# An antibody Fv against a KTSC domain-containing protein

The starting design is an antibody Fv facing a KTSC domain-containing protein from Alphaproteobacteria. All structures and binding effects here are computed, not measured.

Target: MKKTLFAVFALSLVAFDAHAISRHDIAGMSCSHVQGIVRAEGAAILRYPSPRNPSLTLYDRFVAHGGYCQIDEEAVAFFVPTADTASCAVLKCQPRIFQPFGDD

Starting design: VH: EVQLVQSGGGLVKPGGSLRLSCAASGITLSNYRMSWVRQAPGKGLEWVSVIYTSGSTYYADSVKGRFTISRDNSKNTLYLQMNSLRAEDTAVYYCARGLTSRVTSNNFAYWGQGTLVTVSS VL: DIQMTQSPSSLSASVGDRVTITCRASQSIKGYLNWYQQKPGKAPKLLIYAASLLQSGVPSRFSGSGSETEFTLTISSLHPDDFATYYCQQGTYKLPITFGQGTKVEIK

Modelled complex:
Amino acid sequence: MKKTLFAVFALSLVAFDAHAISRHDIAGMSCSHVQGIVRAEGAAILRYPSPRNPSLTLYDRFVAHGGYCQIDEEAVAFFVPTADTASCAVLKCQPRIFQPFGDD
Amino acid sequence: EVQLVQSGGGLVKPGGSLRLSCAASGITLSNYRMSWVRQAPGKGLEWVSVIYTSGSTYYADSVKGRFTISRDNSKNTLYLQMNSLRAEDTAVYYCARGLTSRVTSNNFAYWGQGTLVTVSS
Amino acid sequence: DIQMTQSPSSLSASVGDRVTITCRASQSIKGYLNWYQQKPGKAPKLLIYAASLLQSGVPSRFSGSGSETEFTLTISSLHPDDFATYYCQQGTYKLPITFGQGTKVEIK
């Protein structure tokens, strides 16, 4: 009885963080404001106009640091347009470049 | 904990040769772009050479044809072979690693402690 | 080659001062600009990458801004530990990798 209750509680805690991610339209924001959002929330979806075609909206997931990436990923700098700069730095999770034929 | 431990410096006469070593721990060195950066006494920083994860190597014009960057994956060690040394090669030499394994940008997040190379008569 | 020019070459400041160092690139480098701190006898330490991202463990009094060709490192309130030489470096994929000439921050 007590063992089953603890298992249910543990699963609820694990699932909690998987559900909450905010989406933000950033074209009217400053770079510092955008970076503040990502830092405060840990991970966020940012929507921004395509640099090549401004009528097209792009979006992606950005993170505060590599701890919000999967174990085989790393946080890499990526630039998004904001109100005050075309090159606002944010972090995006990307697969590591790895050659699997050697010992670690 | 990532550590880069350097060795192999010293005093050498012009025209001589020297091999610098940079032993890595806490990472697999071949998964990262690795560089040598030098600093002459009282002067600024100068990039010397880079080896990419692919094995491709590149050099500053001032050392091209005289210096060779390489790595030994079994020893997890980066090398700089310096031949035909000149007085202007006198510097502290640092090995350095980028923040990520990606090749899309160049930064130096981790540094060895530095090795002094003195080239004089 | 992309040439990096820092200003000033040196400055004197007191603890608590706001310090600003500028870096100019000879051509656009977008946001690919890194800042380093170096103390005598020590290896350089990465402070800021991608113009404005703080490296892990760097105090929040350090900040970076700018894009394209003009960049600024700011120390909002100078601490005794901040007396050092600071270097900018263009971080594009383009070779050769180049540094600014350095800015020495000294005690007034």

Numbering is sequential along each chain. In CDR-H3, heavy-chain T100 rests against target E74, S101 hydrogen-bonds to E74 and the I97 backbone, and R102 lies along V76 and I97 while bonding to the P95 backbone. Heavy-chain N31 touches target F98.

Light-chain Y32 and A50 meet target F79, while Y49 and L53 cover the strand carrying A89 and L91. Light-chain S52 and S67 hydrogen-bond to target Q35 and T85, respectively. Each round mutates the reference, the best design so far.

## Round 1

Heavy-chain Y32S/S101M is expected to reduce affinity sharply. Y32 only grazes target R96, but methionine removes the S101 hydroxyl at the E74/I97 site. The variant cannot be placed reliably, so blaming that loss is an inference.

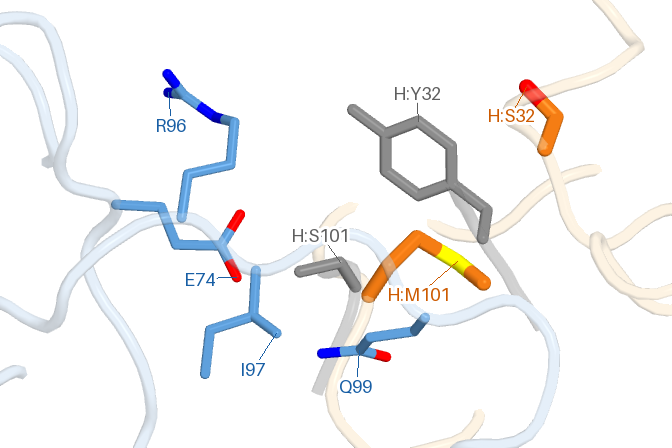
Heavy-chain Y32S/S101M near target E74, R96 and I97, with old side chains gray, new ones orange and target residues blue. The close-ups each come from a single predicted structure, whose polar contacts are dashed; the text follows the consensus of the predictions, so the two can differ.

## Round 2

Heavy-chain S54A/S101R is a poorer predicted binder. In CDR-H2, A54 trades a faint contact with target Q99 for packing against F98. R101 merely brushes target E74 and I97, and neighboring R102 loses its bond to P95. Despite its complementary charge, arginine does not reproduce serine's short-range hydrogen bonds.

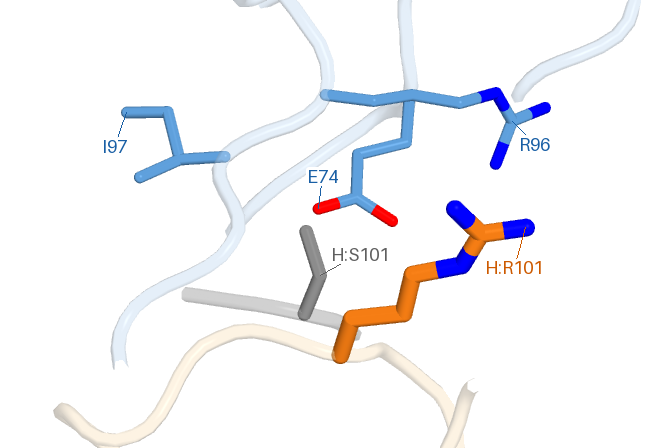
Heavy-chain S101R with target E74, R96 and I97.

## Round 3

Heavy-chain S101T is expected to enhance affinity and becomes the reference. Threonine keeps all of serine's bonds to target E74 and I97 and adds packing against E74. Its extra methyl group probably fills space without displacing the hydroxyl.

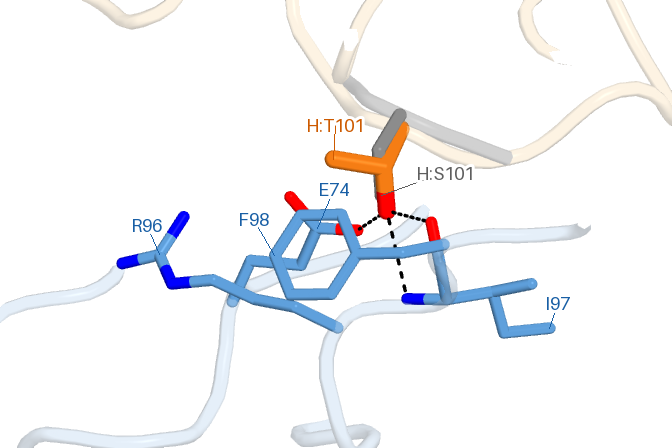
Heavy-chain S101T with target E74, R96, I97 and F98.

## Round 4

For heavy-chain Y52R with light-chain K30G/Y32M, the predicted effect is positive, and all three carry forward. Where tyrosine hardly reached target D104, R52 forms a salt bridge, a good match for the acidic C-terminus. Heavy-chain R33 also pairs with D104, and N31 and T53 gain bonds to target Q99, although T101 loses its packing against E74.

Light-chain M32 preserves the hydrophobic contact with target F79, and position 30 still only skims S87. The arginine is a plausible contributor, but is not tested alone.

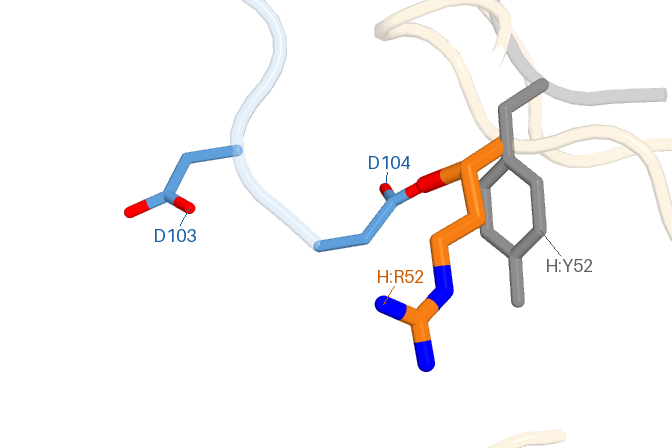
Heavy-chain Y52R with target D103 and D104.

## Round 5

Heavy-chain S54I/T101A with light-chain A50Q is predicted to be severely damaging. No dependable pose emerges. Alanine removes the hydroxyl at the target E74/I97 site, glutamine puts a longer, polar group against F79, and isoleucine adds bulk near the tail. Any could contribute.

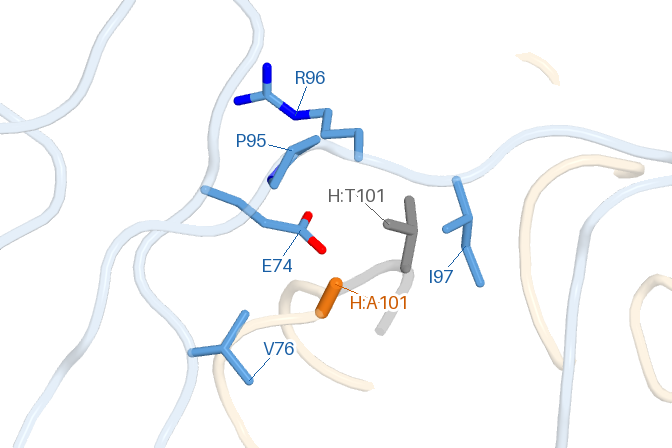
Heavy-chain T101A laid onto the earlier pose, with target E74, V76 and I97.

## Round 6

Heavy-chain T53S/T104S is a better predicted binder and takes over as the reference. S53 retains its backbone bonds to target Q99 and D104. It exchanges threonine's G102 packing and D104 side-chain bond for bonds to Q99, D103 and the D104 backbone. Heavy-chain S54 now bonds to target D103, and V103 contacts D104.

Heavy-chain S104 keeps the bond to the target A77 backbone but sheds its packing against A77 and F79. The richer polar network around the tail may outweigh that loss.

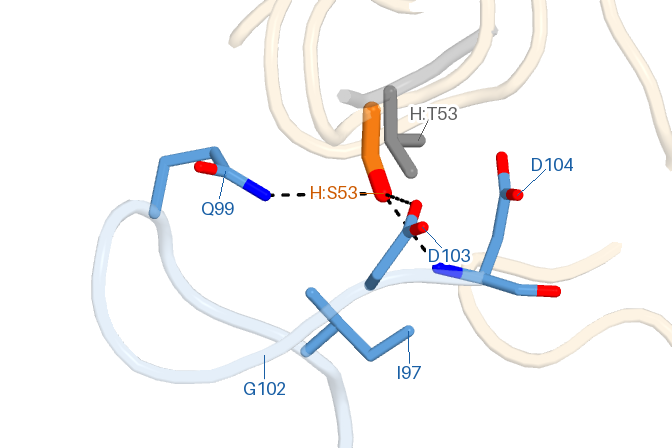
Heavy-chain T53S with target Q99, G102, D103 and D104.

## Round 7

Light-chain S52L is far inferior by the score. This CDR-L2 serine hydrogen-bonds to Q35 on a target helix, which leucine's side chain cannot do, and the modelled complex becomes uncertain. The site appears to favor a small polar residue.

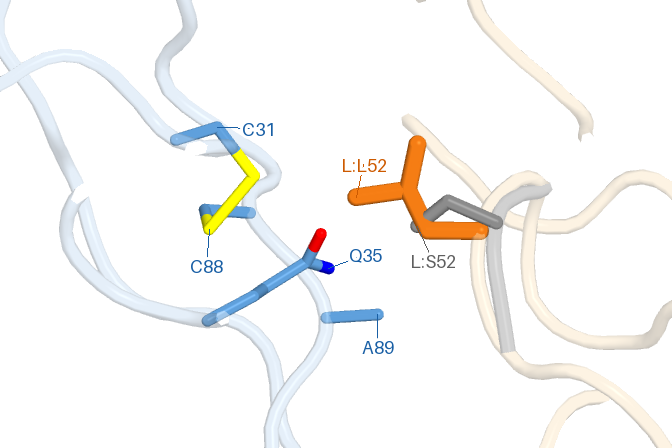
Light-chain S52L laid onto the earlier pose, with target Q35 and A89.

## Round 8

The predicted effect of heavy-chain T101V/V103T with light-chain G30V is strongly negative. The pose shifts, and V101 lies against target A75, V76 and A77 instead of bonding to E74 and I97. Heavy-chain T103 leaves target D104 for V76 and A77, light-chain V30 reaches F79, and several tail contacts break. Valine has threonine's shape without its hydroxyl, suggesting that shape alone is insufficient, though the other mutations confound this.

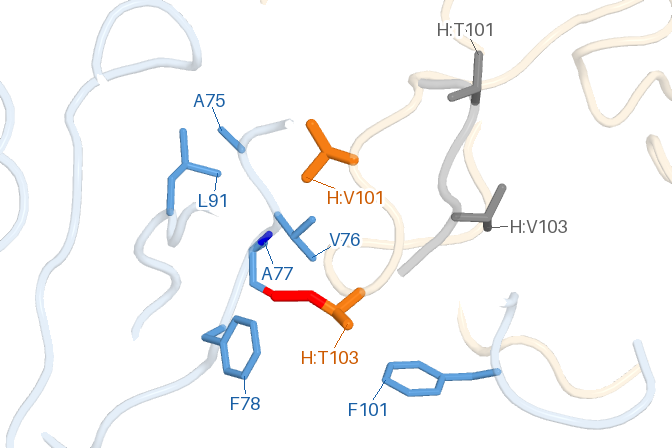
Heavy-chain T101V/V103T with target A75, V76 and A77, the old binder laid onto the new pose.

## Round 9

Light-chain L53F is a much poorer predicted binder. Leucine sits against target A89 and L91; with phenylalanine, the Fv has no well-defined placement. Both are hydrophobic, so the larger, rigid ring probably fits this strand surface badly.

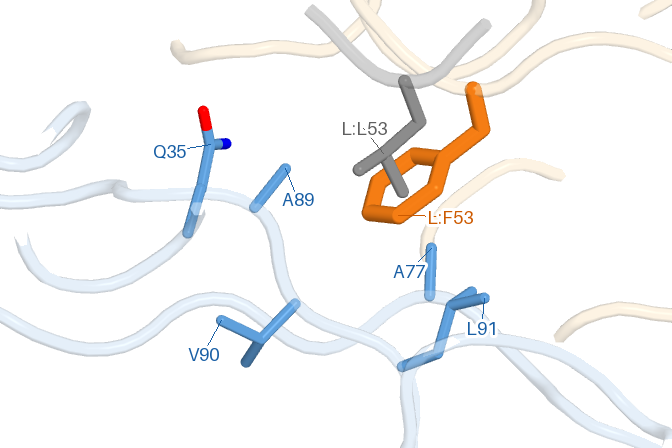
Light-chain L53F with target A77, A89 and L91.

## Round 10

Heavy-chain G98A/S105T with light-chain Y93S is predicted to be advantageous and becomes the reference. None of the original residues contacts the target consistently, and afterward only T105 grazes target F79. Heavy-chain S53 gains a bond to target D104. These contacts do little to explain the result; an effect on loop shape is possible.

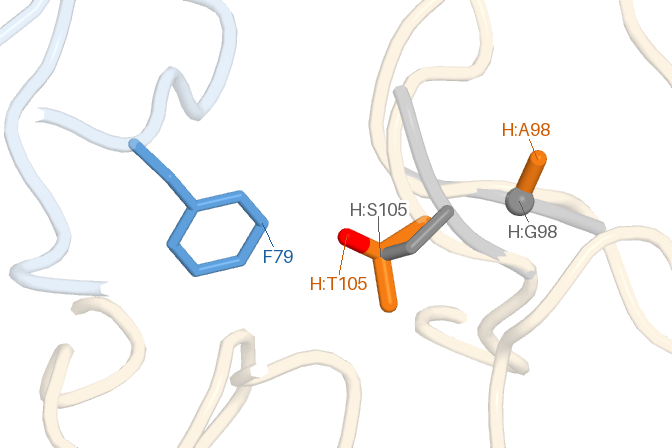
Heavy-chain S105T/G98A with target F79.

## Round 11

Heavy-chain R52H/T100H with light-chain S52H is expected to reduce affinity greatly. The resulting pose is unreliable. Mostly neutral histidine is a weak substitute for arginine's salt bridges to target D103 and D104. Rings also replace the compact threonine against target E74 and V76 and the serine bonded to Q35, so the cause is unresolved.

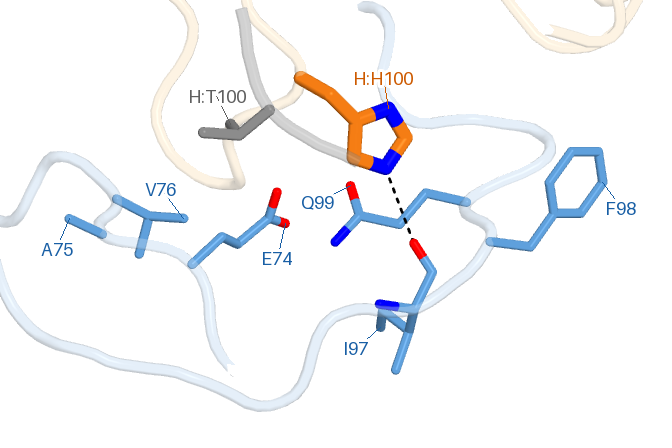
Heavy-chain T100H with target E74, V76 and I97.

## Round 12

By the score, heavy-chain R33W/R52G/R102F is greatly inferior. The Fv moves, and both arginines that paired with the acidic tail are gone: W33 only leans on target D103, and G52 makes no lasting contact. F102 also disengages, giving up arginine's bonds to target E74 and P95 and its packing along Q94, P95 and I97. Aromatic bulk does not appear to replace charge and hydrogen bonding here.

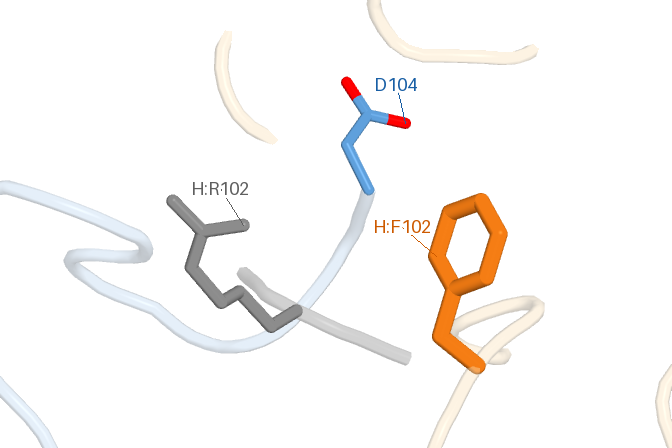
Heavy-chain R102F with target D104, the old binder laid onto the new pose.

## Round 13

Heavy-chain N31Y/Y32D/S104L is predicted to be highly damaging. In a shifted pose, Y31 loses asparagine's bond to the target Q99 backbone, and D32 lacks even tyrosine's slight contact with D104. L104 trades its bond to the target A77 backbone for packing against F78 and F79. Heavy-chain R33 switches from target D104 to D103. The new contacts seem not to repay the lost bonds.

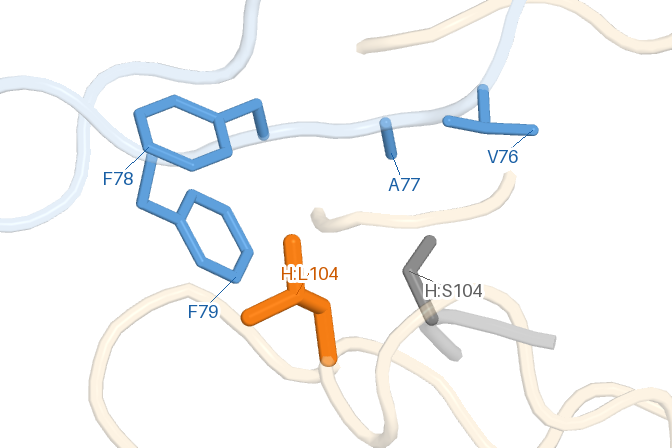
Heavy-chain S104L with target A77, F78 and F79.

## Round 14

Heavy-chain T101W with light-chain Y49W has a large negative predicted effect. W101 still hydrogen-bonds to target E74 and lies against E74 and Q99, but loses its backbone bond to E74 and its hold on I97. Framework W49 adds target V76 to tyrosine's A77 and L91 contacts. Heavy-chain N31 and S53 lose bonds to target Q99, suggesting that the extra bulk disturbs the tail.

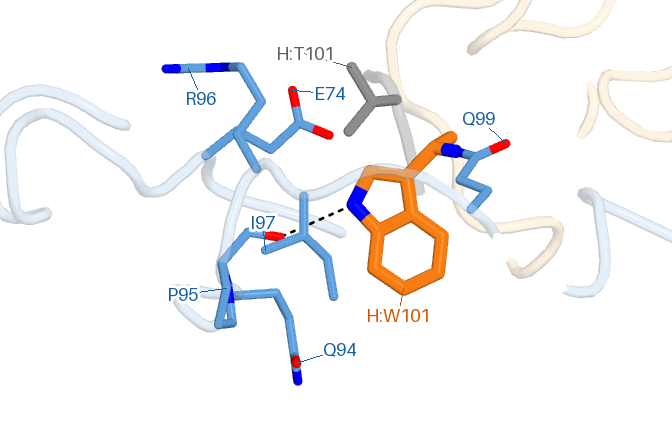
Heavy-chain T101W with target E74, I97 and Q99.

## Round 15

A steep drop in affinity is expected for heavy-chain R33H/S53V. H33 scarcely reaches target D104, losing the salt bridge. V53 only rests against target Q99, where serine bonded to Q99, D103 and D104. Heavy-chain R52 and S54 also lose interactions with D103. New packing against target F98 apparently cannot replace this polar network.

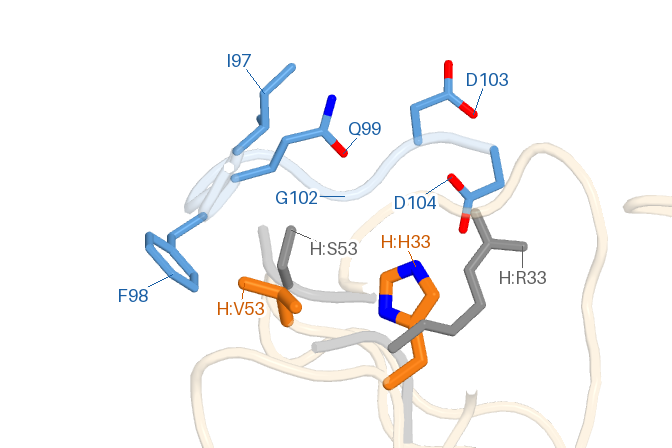
Heavy-chain R33H/S53V with target Q99, D103 and D104.

## Round 16

Heavy-chain S53D/S54N/R102K is a poorer predicted binder. K102 preserves arginine's bonds to target E74 and P95 and most of its packing. However, D53 and N54 let go of the tail, and salt bridges from heavy-chain R33 and R52 break. Repulsion between the new aspartate and target D103 and D104 is a plausible cause.

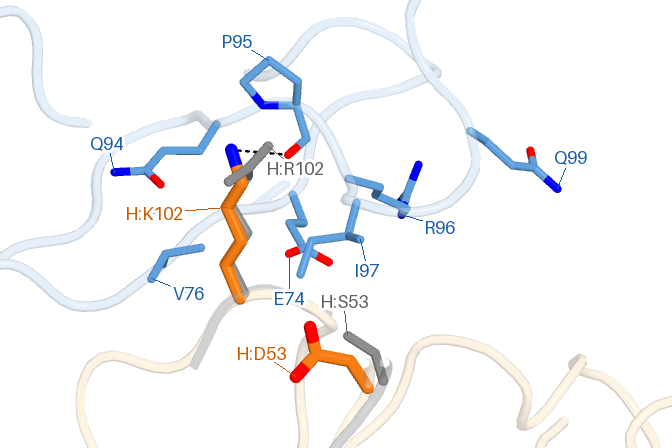
Heavy-chain R102K/S53D with target E74, P95, I97 and Q99.

## Round 17

Heavy-chain T101K with light-chain G31I is expected to reduce affinity markedly. The model finds no convincing arrangement. Lysine replaces the compact hydroxyl-bearing residue at target E74 and I97, while isoleucine adds bulk where glycine just skirted F79 and S87. Either could crowd the interface.

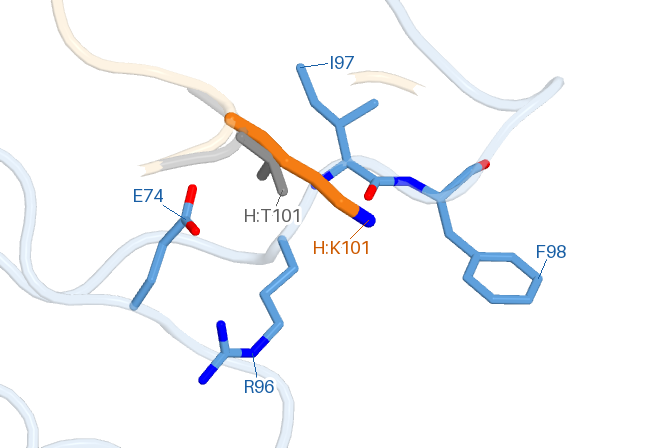
Heavy-chain T101K laid onto the earlier pose, with target E74, R96 and I97.

## The final design

The round 10 design is the best overall, a far better predicted binder than the start, with a confidently modelled interface. It carries heavy-chain Y52R/T53S/G98A/S101T/T104S/S105T and light-chain K30G/Y32M/Y93S.

Final design: VH: EVQLVQSGGGLVKPGGSLRLSCAASGITLSNYRMSWVRQAPGKGLEWVSVIRSSGSTYYADSVKGRFTISRDNSKNTLYLQMNSLRAEDTAVYYCARALTTRVSTNNFAYWGQGTLVTVSS VL: DIQMTQSPSSLSASVGDRVTITCRASQSIGGMLNWYQQKPGKAPKLLIYAASLLQSGVPSRFSGSGSETEFTLTISSLHPDDFATYYCQQGTSKLPITFGQGTKVEIK

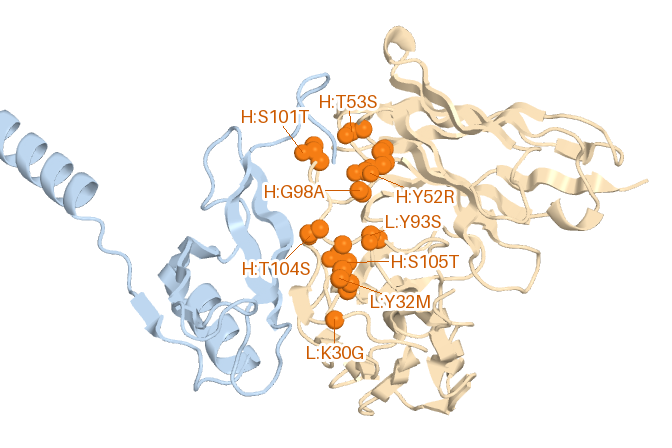
The final complex, with the target pale blue, the binder pale orange and side chains that differ from the start as orange spheres.

## What this target wants

At target E74 and I97, the predictions favor a small hydroxyl-bearing residue at heavy-chain 101, with threonine ahead of serine. Every variant with another residue there fares worse, though each carries additional mutations. Beside it, heavy-chain R102 supplies a long, basic side chain reaching target P95, and S104 bonds to the A77 backbone.

At the target's Q99–D104 tail, the predictions favor positive charge and small hydrogen-bonding groups: heavy-chain R33 and R52, with N31, S53 and S54. Variants that remove these arginines or put valine or aspartate at position 53 are disfavored.

On the light chain, M32, Y49, A50 and L53 cover the hydrophobic surface around target F79, A89 and L91, while S52 and S67 bond to Q35 and T85. The clearest changes to avoid are leucine at light-chain 52 and phenylalanine at 53, each predicted to be highly damaging alone. Overall, the predictions favor preserving hydrogen bonds and salt bridges over adding hydrophobic bulk.